The target is a RidA family protein from Alphaproteobacteria.

Target sequence: MMSWKFALIGAALLCATALPAAAQRVVPPGQTIFFFSGTTADPLNPAIPAGSPGRMGDTVQQTDSALNKLQGMLAAKGLGFGDVVKATVFLVADPAKGGQMDFAGLNGEWAKRFGTTDQPNRPSRSAFQITQLPLPGALVEVELIAAKQMP

Starting minibinder sequence: LLVAVRIRLLDLPGARVDRAVVAVHFDADNRPTRVEYDIEIVAPDGSVERRERDVDLSRRFDAGEPRVRFTDDESLRVYDDGGALVVDITLRLR

Folding the sequences together gives this model.
Amino acid sequence: MMSWKFALIGAALLCATALPAAAQRVVPPGQTIFFFSGTTADPLNPAIPAGSPGRMGDTVQQTDSALNKLQGMLAAKGLGFGDVVKATVFLVADPAKGGQMDFAGLNGEWAKRFGTTDQPNRPSRSAFQITQLPLPGALVEVELIAAKQMP
Amino acid sequence: LLVAVRIRLLDLPGARVDRAVVAVHFDADNRPTRVEYDIEIVAPDGSVERRERDVDLSRRFDAGEPRVRFTDDESLRVYDDGGALVVDITLRLR
Repeated sequence: MMSWKFALIGAALLCATALPAAAQRVVPPGQTIFFFSGTTADPLNPAIPAGSPGRMGDTVQQTDSALNKLQGMLAAKGLGFGDVVKATVFLVADPAKGGQMDFAGLNGEWAKRFGTTDQPNRPSRSAFQITQLPLPGALVEVELIAAKQMP
Repeated sequence: LLVAVRIRLLDLPGARVDRAVVAVHFDADNRPTRVEYDIEIVAPDGSVERRERDVDLSRRFDAGEPRVRFTDDESLRVYDDGGALVVDITLRLR
């Protein structure tokens, strides 16, 4: 019996048509396309056992951690958040929010990195609630696709 | 151009990809010329394995031989499947 495990790195949708407006990112021919796997937070409190309350933190704390990790992964490839063309965000119900997803908490942390004065670009983003992530206590997973002309 | 990237872990119960970056380089005609990847896998015992490759595809794509086998445990295929370019990375752990 063959055991199949997937690591999902999503398919890239390249938009070849130019549409007006800030929500569209256009990738010219000949660029390098970077696919970053879905990224979850590091434990907020690593001394707390896996699966126990308080280990991973709330949606705000987990979003901050996931985006800091992605910033490092982008930087290792000579990229910044401004090079991100597509984002997918998976949210899980947050116990600190009465069992509802904390979309405002996600957006507060997101706005510190995307669409700022210093970095005005925003990727096309899908964000939605799912029932559960595989990592116990995870409330946020962020998947990015970036594009840049590389030397 | 439609691009799909797939990482398959074979014979690895309980293992997962912790972090992956796949970069696909294109020339001006949207032909793939190079694939880089950097993949970290966490085994069920918590150990971490890293796979890094940087593969020149320009000669291989022209020769019609898009598969690269690095080891018995690791390979890369780049191919056209119904008009989509597929970058298919297969990994096995010891």

All structures and binding effects described here are computed predictions rather than measurements.

The first step, Pro13→Glu in the binder, leaves predicted binding basically where it was. Neither proline nor glutamate keeps a contact with the target from this loop, so the added charge seems to have no partner. The starting design remains the baseline.

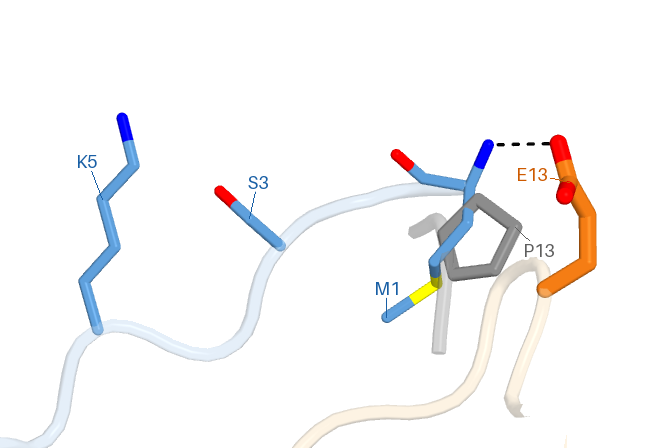
Binder edit Pro13→Glu, with the old side chain in gray, the new one in orange, and target Met1, Ser3 and Lys5 in blue. Only one of the repeated predictions is pictured each time, with dashes for its possible hydrogen bonds; the text goes by what most predictions agree on, which may be fewer bonds.

The Val24→Glu substitution sharply reduces predicted affinity. Val24, on the binder's second strand, pairs its backbone with that of target Ile33, whereas the variant cannot be placed reliably on the target. Glutamate favors strands less than valine does, and its charge probably suits the nonpolar surroundings poorly. The edit is dropped.

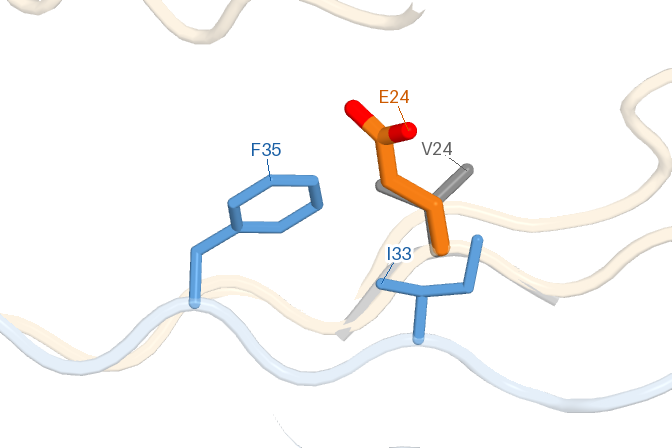
Val24→Glu with target Ile33 and Phe35.

Under Ala20→Tyr, the interface is expected to become stronger. Alanine at this second-strand position hydrogen-bonds through its backbone to target Ser37. Tyrosine keeps that bonding and, in a shifted pose, also lies against target Phe35, Phe36 and Ser37. Its ring likely covers aromatic surface that a methyl group cannot reach. This variant becomes the baseline.

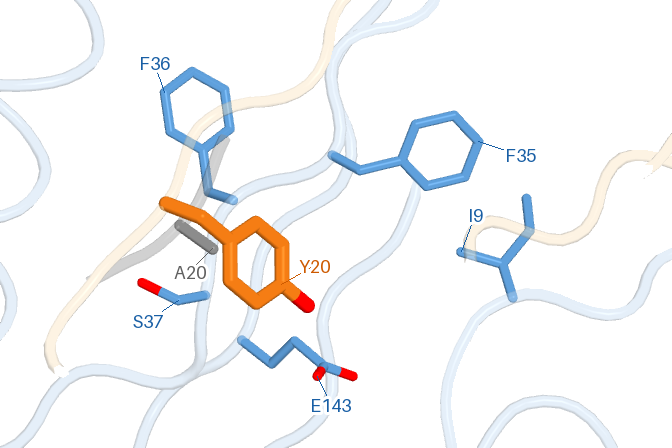
Ala20→Tyr with target Ile9, Phe35, Phe36, Ser37 and Glu143.

Next to the baseline, the variant with Leu1→Val, Arg19→His, Tyr20→Gln and Ala28→Val is predicted to bind worse. Binder positions 1 and 28 make little or no contact, and histidine preserves arginine's contact with target Met73. Glutamine holds target Ser37 but loses Phe35 and Phe36, a plausible cause of the decline, even though binder Phe26 gains a backbone bond to target Gln31. The baseline stands.

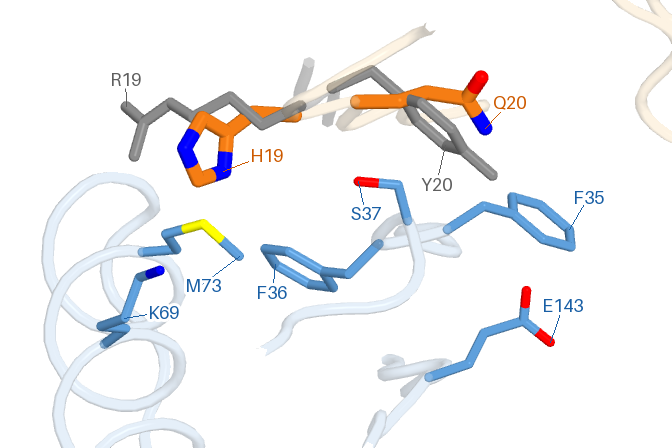
Tyr20→Gln and Arg19→His with target Phe35, Phe36, Ser37 and Met73.

For Val68→Pro, the computed binding verdict is neutral. This fifth-strand position stays off the target with either residue. Proline often disturbs strands, and the pose does move, but with no evident cost. The edit is not retained.

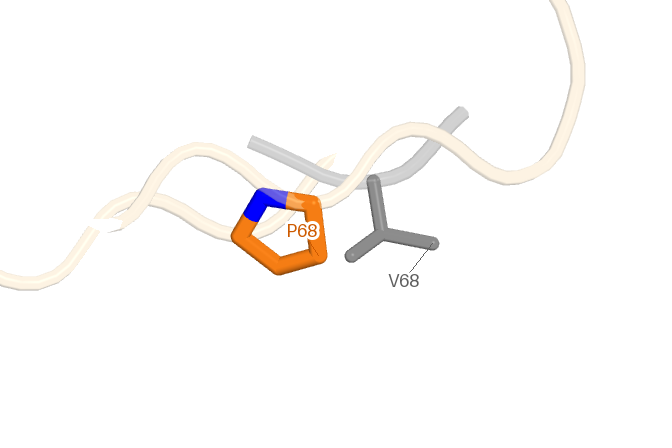
Val68→Pro, with no target residue near enough to draw.

Together, Leu1→Phe, Ala4→Asp, Ala28→Val and Asn30→Ile push predicted binding steeply downward. In the baseline, binder Asn30 rests on target Pro29, while the other edited sites make little or no contact. The variant has no dependable bound arrangement and is discarded. A charge in the first strand or the loss of a turn-friendly asparagine could be responsible.

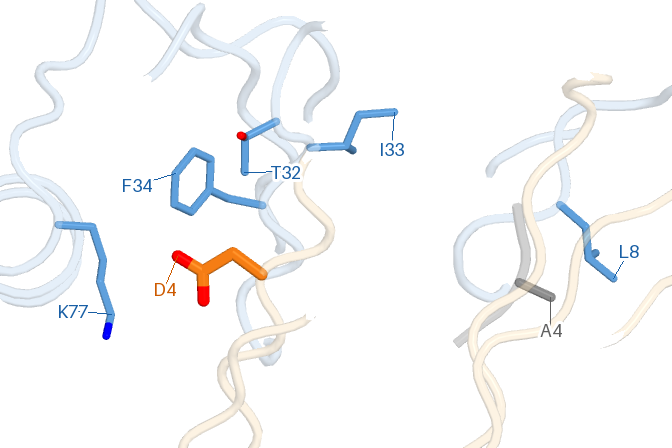
Ala4→Asp, overlaid on the baseline pose, with target Leu8, Thr32, Ile33, Phe34 and Lys77.

The substitutions Val3→Leu, Tyr20→Phe, Ala23→Leu and Ala84→Ser greatly reduce modelled affinity. Beforehand, binder Val3 and Tyr20 touch target Phe35, binder Ala23 meets target Phe34, and binder Ala84 has no partner. Afterward, the binder's placement is uncertain. Since phenylalanine keeps the ring, crowding by the leucines is a reasonable suspicion, though the missing hydroxyl may also matter. None is kept.

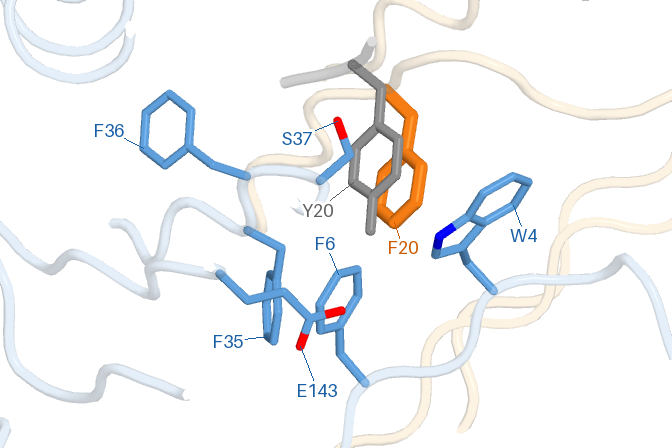
Tyr20→Phe with target Trp4, Phe6, Phe35, Phe36 and Ser37.

Under Val5→Met, Tyr20→Asn, Val22→Thr and Phe26→Trp, the interface is predicted to become much weaker. Binder positions 5, 20 and 22 all engage target Phe35 in the baseline, and position 26 leans on target Gly30 and Ile33. No credible complex emerges, perhaps because so much changes around that phenylalanine at once. The baseline is unchanged.

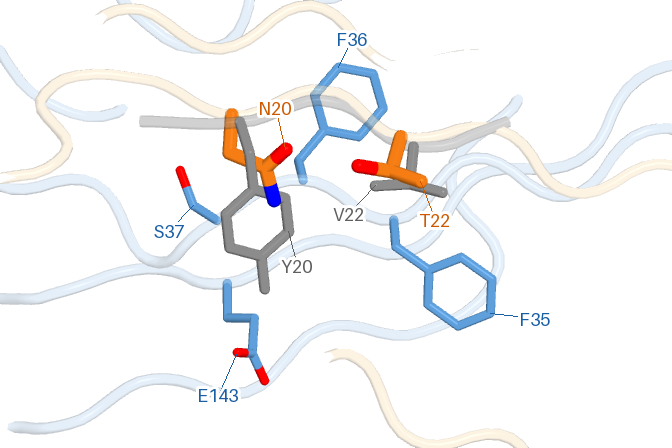
Tyr20→Asn and Val22→Thr with target Phe35, Phe36, Ser37 and Glu143.

Compared with the baseline, the variant with Phe26→Leu, Asp72→Pro, Glu74→Ser and Leu93→Phe is expected to bind better. Of these sites, only 26 touches the target: leucine keeps target Ile33, gives up packing against Gly30 and pairs its backbone with Gln31. As the pose shifts, binder Leu2 settles on target Ile33 and Phe35, binder Val3 eases off that phenylalanine, and binder Arg19 nears the similarly charged target Lys69. Longer strand pairing may help, but no edit is tested alone. All four enter the baseline.

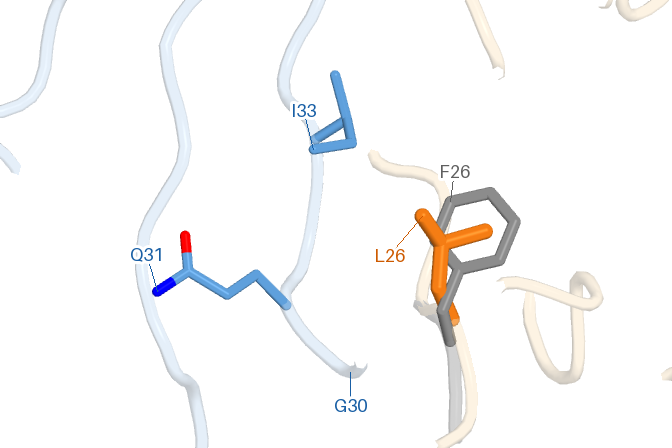
Phe26→Leu with target Gly30, Gln31 and Ile33.

For Ala23→Val, His25→Trp, Asp27→Glu and Ala28→Met, the predicted verdict is strongly unfavorable. In the baseline, binder Ala23 meets target Phe34, binder His25 hydrogen-bonds to target Thr32, and binder Asp27 pairs its backbone with target Gly30. Every replacement is larger and may crowd this stretch, although the variant's placement is too uncertain to tell. The set is rejected.

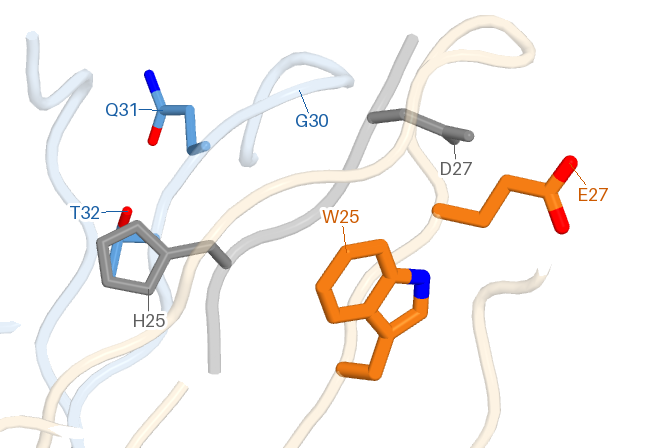
His25→Trp and Asp27→Glu, overlaid on the baseline pose, with target Gly30, Gln31 and Thr32.

In combination, Val3→Thr, Ala4→Glu, Val5→Ile and Tyr20→Val drive computed binding far downward. The binder's first strand leaves target Ile33 and Phe35, and position 20 retains only target Ser37. In the altered pose, binder Val24 and Ile89 reach target Phe35, and binder Asp38 forms a salt bridge with target Lys77. These gains apparently cannot replace the lost packing, and the edits are dropped.

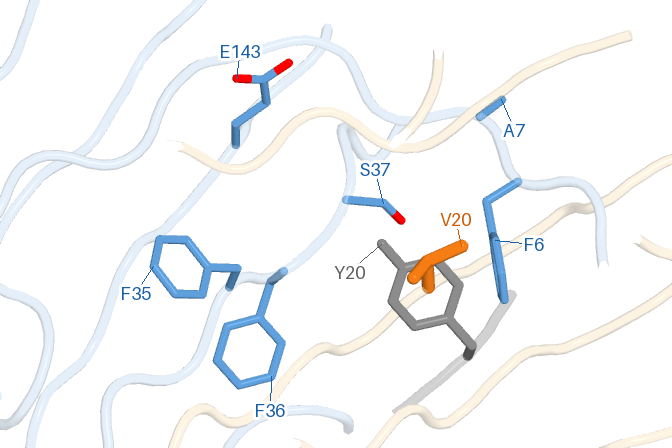
Tyr20→Val with target Phe35, Phe36, Ser37 and Glu143.

The Leu26→Asn substitution is about neutral with respect to predicted affinity. Leucine's contact with target Ile33 and backbone pairing with Gln31 give way, in a shifted pose, to contact with target Gly30 and a hydrogen bond to the Gln31 backbone. The exchange seems even, suggesting that this site accepts polar chemistry too. Leucine stays in the baseline.

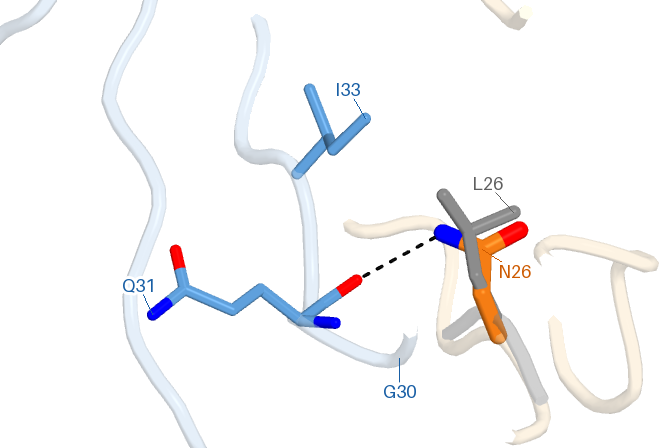
Leu26→Asn with target Gly30, Gln31 and Ile33.

Under Tyr20→Asn, Val21→Trp, Ala23→Tyr and Val24→Leu, the modelled interface becomes far weaker. The original residues run along target Ile33 to Ser37, with binder Val21 against target Phe36 and Lys77. The variant finds no well-defined position and is set aside. Removing the ring at 20 while enlarging its neighbors may spoil the fit between the strands.

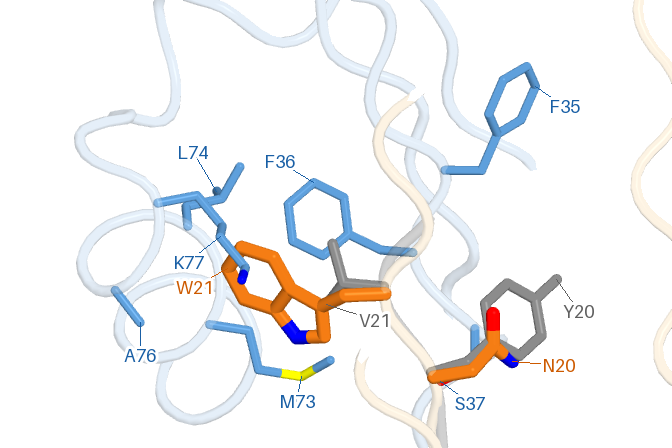
Tyr20→Asn and Val21→Trp, overlaid on the baseline pose, with target Phe35, Phe36, Ser37, Met73 and Lys77.

Next to the baseline, the variant with Ala4→Ser, Leu10→Pro, Tyr20→Ala and Leu26→Phe is predicted to bind much worse. Binder position 26 keeps its contacts, but position 20 is left with only backbone bonding to target Ser37, and binder Leu2 and Val5 lose their packing. These losses probably outweigh new contacts from binder Leu76 to target Phe35 and Ser37, and from binder Asp38 to target Lys77. The baseline holds.

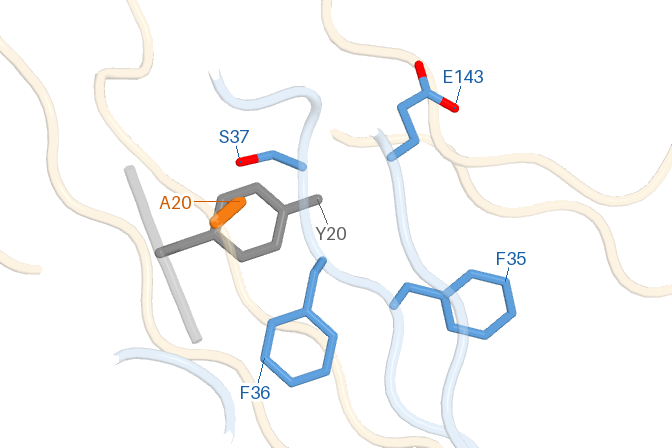
Tyr20→Ala with target Phe35, Phe36, Ser37 and Glu143.

For Leu2→Ile, Ala4→Pro, Asp18→Ser and Asp27→Glu, the computed binding verdict is unfavorable. Binder position 2 releases target Ile33 and Phe35, and position 27 only grazes target Gly30, its former backbone partner. Proline may also distort the first strand. The decline comes although binder Tyr20 remains and binder Arg19 no longer sits close to target Lys69. Nothing from this step is kept.

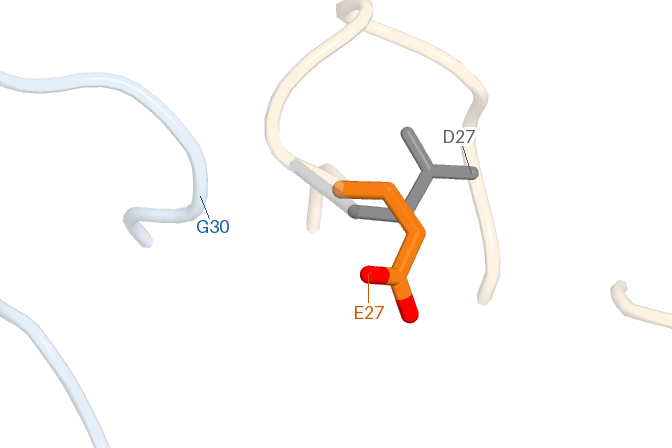
Asp27→Glu with target Gly30.

Jointly, Asp11→Gly, Arg16→Lys, Ala43→Leu and Asp88→Glu push predicted binding upward. The pose shifts, but none of these binder sites, in a loop and the second, third and seventh strands, holds a target contact before or after. The contacts therefore do not explain the gain. All four edits join the baseline.

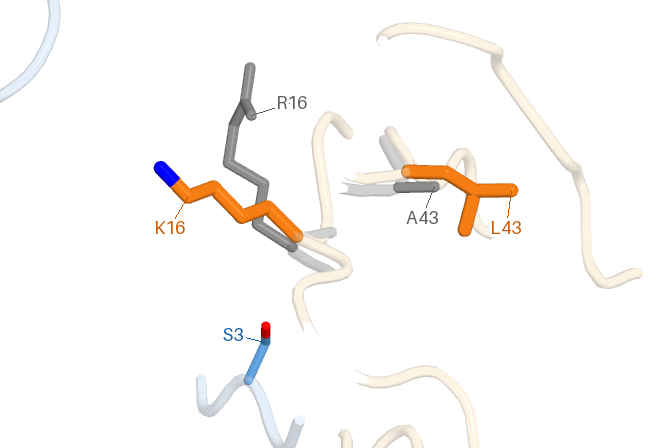
Arg16→Lys and Ala43→Leu with target Ser3.

The substitutions Leu2→Phe, Val5→Gln, Arg19→Asn and Tyr20→Arg severely reduce expected affinity. Binder Gln5 still touches target Phe35, and asparagine removes the positive charge beside target Lys69. However, binder position 2 loses target Ile33 and Phe35, and position 20 loses target Phe35 and Phe36. Lost nonpolar packing likely dominates any electrostatic relief, and the variant is discarded.

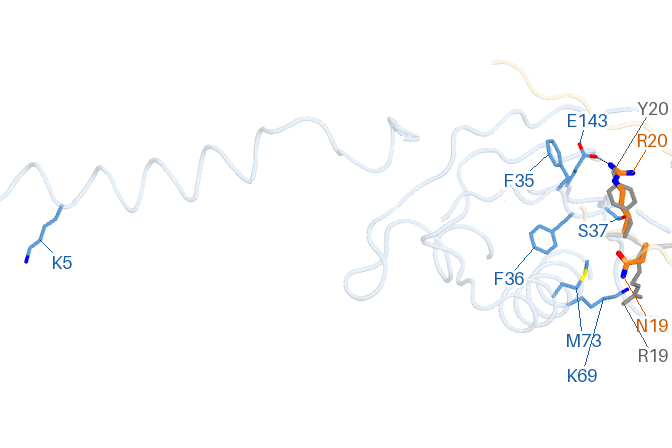
Tyr20→Arg and Arg19→Asn with target Phe35, Phe36, Ser37, Lys69 and Met73.

Under Ile7→Met, Leu9→Phe, Pro13→Phe and Asn30→Leu, the interface is predicted to become much weaker. The first three sites stay clear of the target. Binder position 30 loses target Pro29, and binder Asp27 loses its backbone bond to target Gly30. In the new pose, binder Arg19 meets target Met73 and binder Asp38 pairs with target Lys77. Release of the loop may explain the decline, as might changes within the binder's fold. These edits are not adopted.

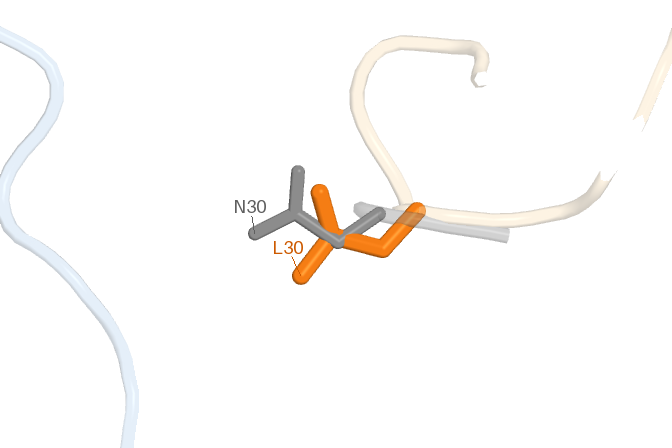
Asn30→Leu, with the earlier binder overlaid on the new pose and no target residue near enough to draw.

The best design overall carries Asp11→Gly, Arg16→Lys, Ala20→Tyr, Phe26→Leu, Ala43→Leu, Asp72→Pro, Glu74→Ser, Asp88→Glu and Leu93→Phe. It is predicted to bind far better than the starting design, and its interface is modelled with confidence.

Final minibinder sequence: LLVAVRIRLLGLPGAKVDRYVVAVHLDADNRPTRVEYDIEIVLPDGSVERRERDVDLSRRFDAGEPRVRFTPDSSLRVYDDGGALVVEITLRFR

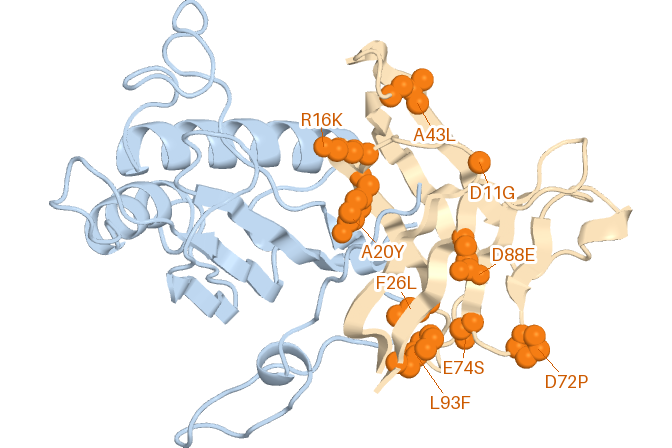
The final complex, with the target in pale blue, the binder in pale orange and side chains that differ from the start as orange spheres.

The predictions favor a binder that pairs backbone to backbone with target Gly30 through Ser37, using positions 20, 22, 24, 26 and 27. Tyrosine at binder position 20, against target Phe35 and Phe36, is the only gain traced to a single edit. The favored design also has aliphatic Leu2 and Val5 over target Phe35, compact nonpolar residues at 21 to 24, a hydrogen-bonding His25 beside target Thr32, and Asn30 against target Pro29. Binder position 26 accepts leucine or asparagine.

The predictions argue most directly against glutamate at binder position 24. Less certainly, because those edits come in groups, they disfavor replacing Tyr20, adding bulk at 21 to 25, and pulling the first strand or the loop at 27 to 30 off the target. A salt bridge to target Lys77 rescues none of the variants in which it appears.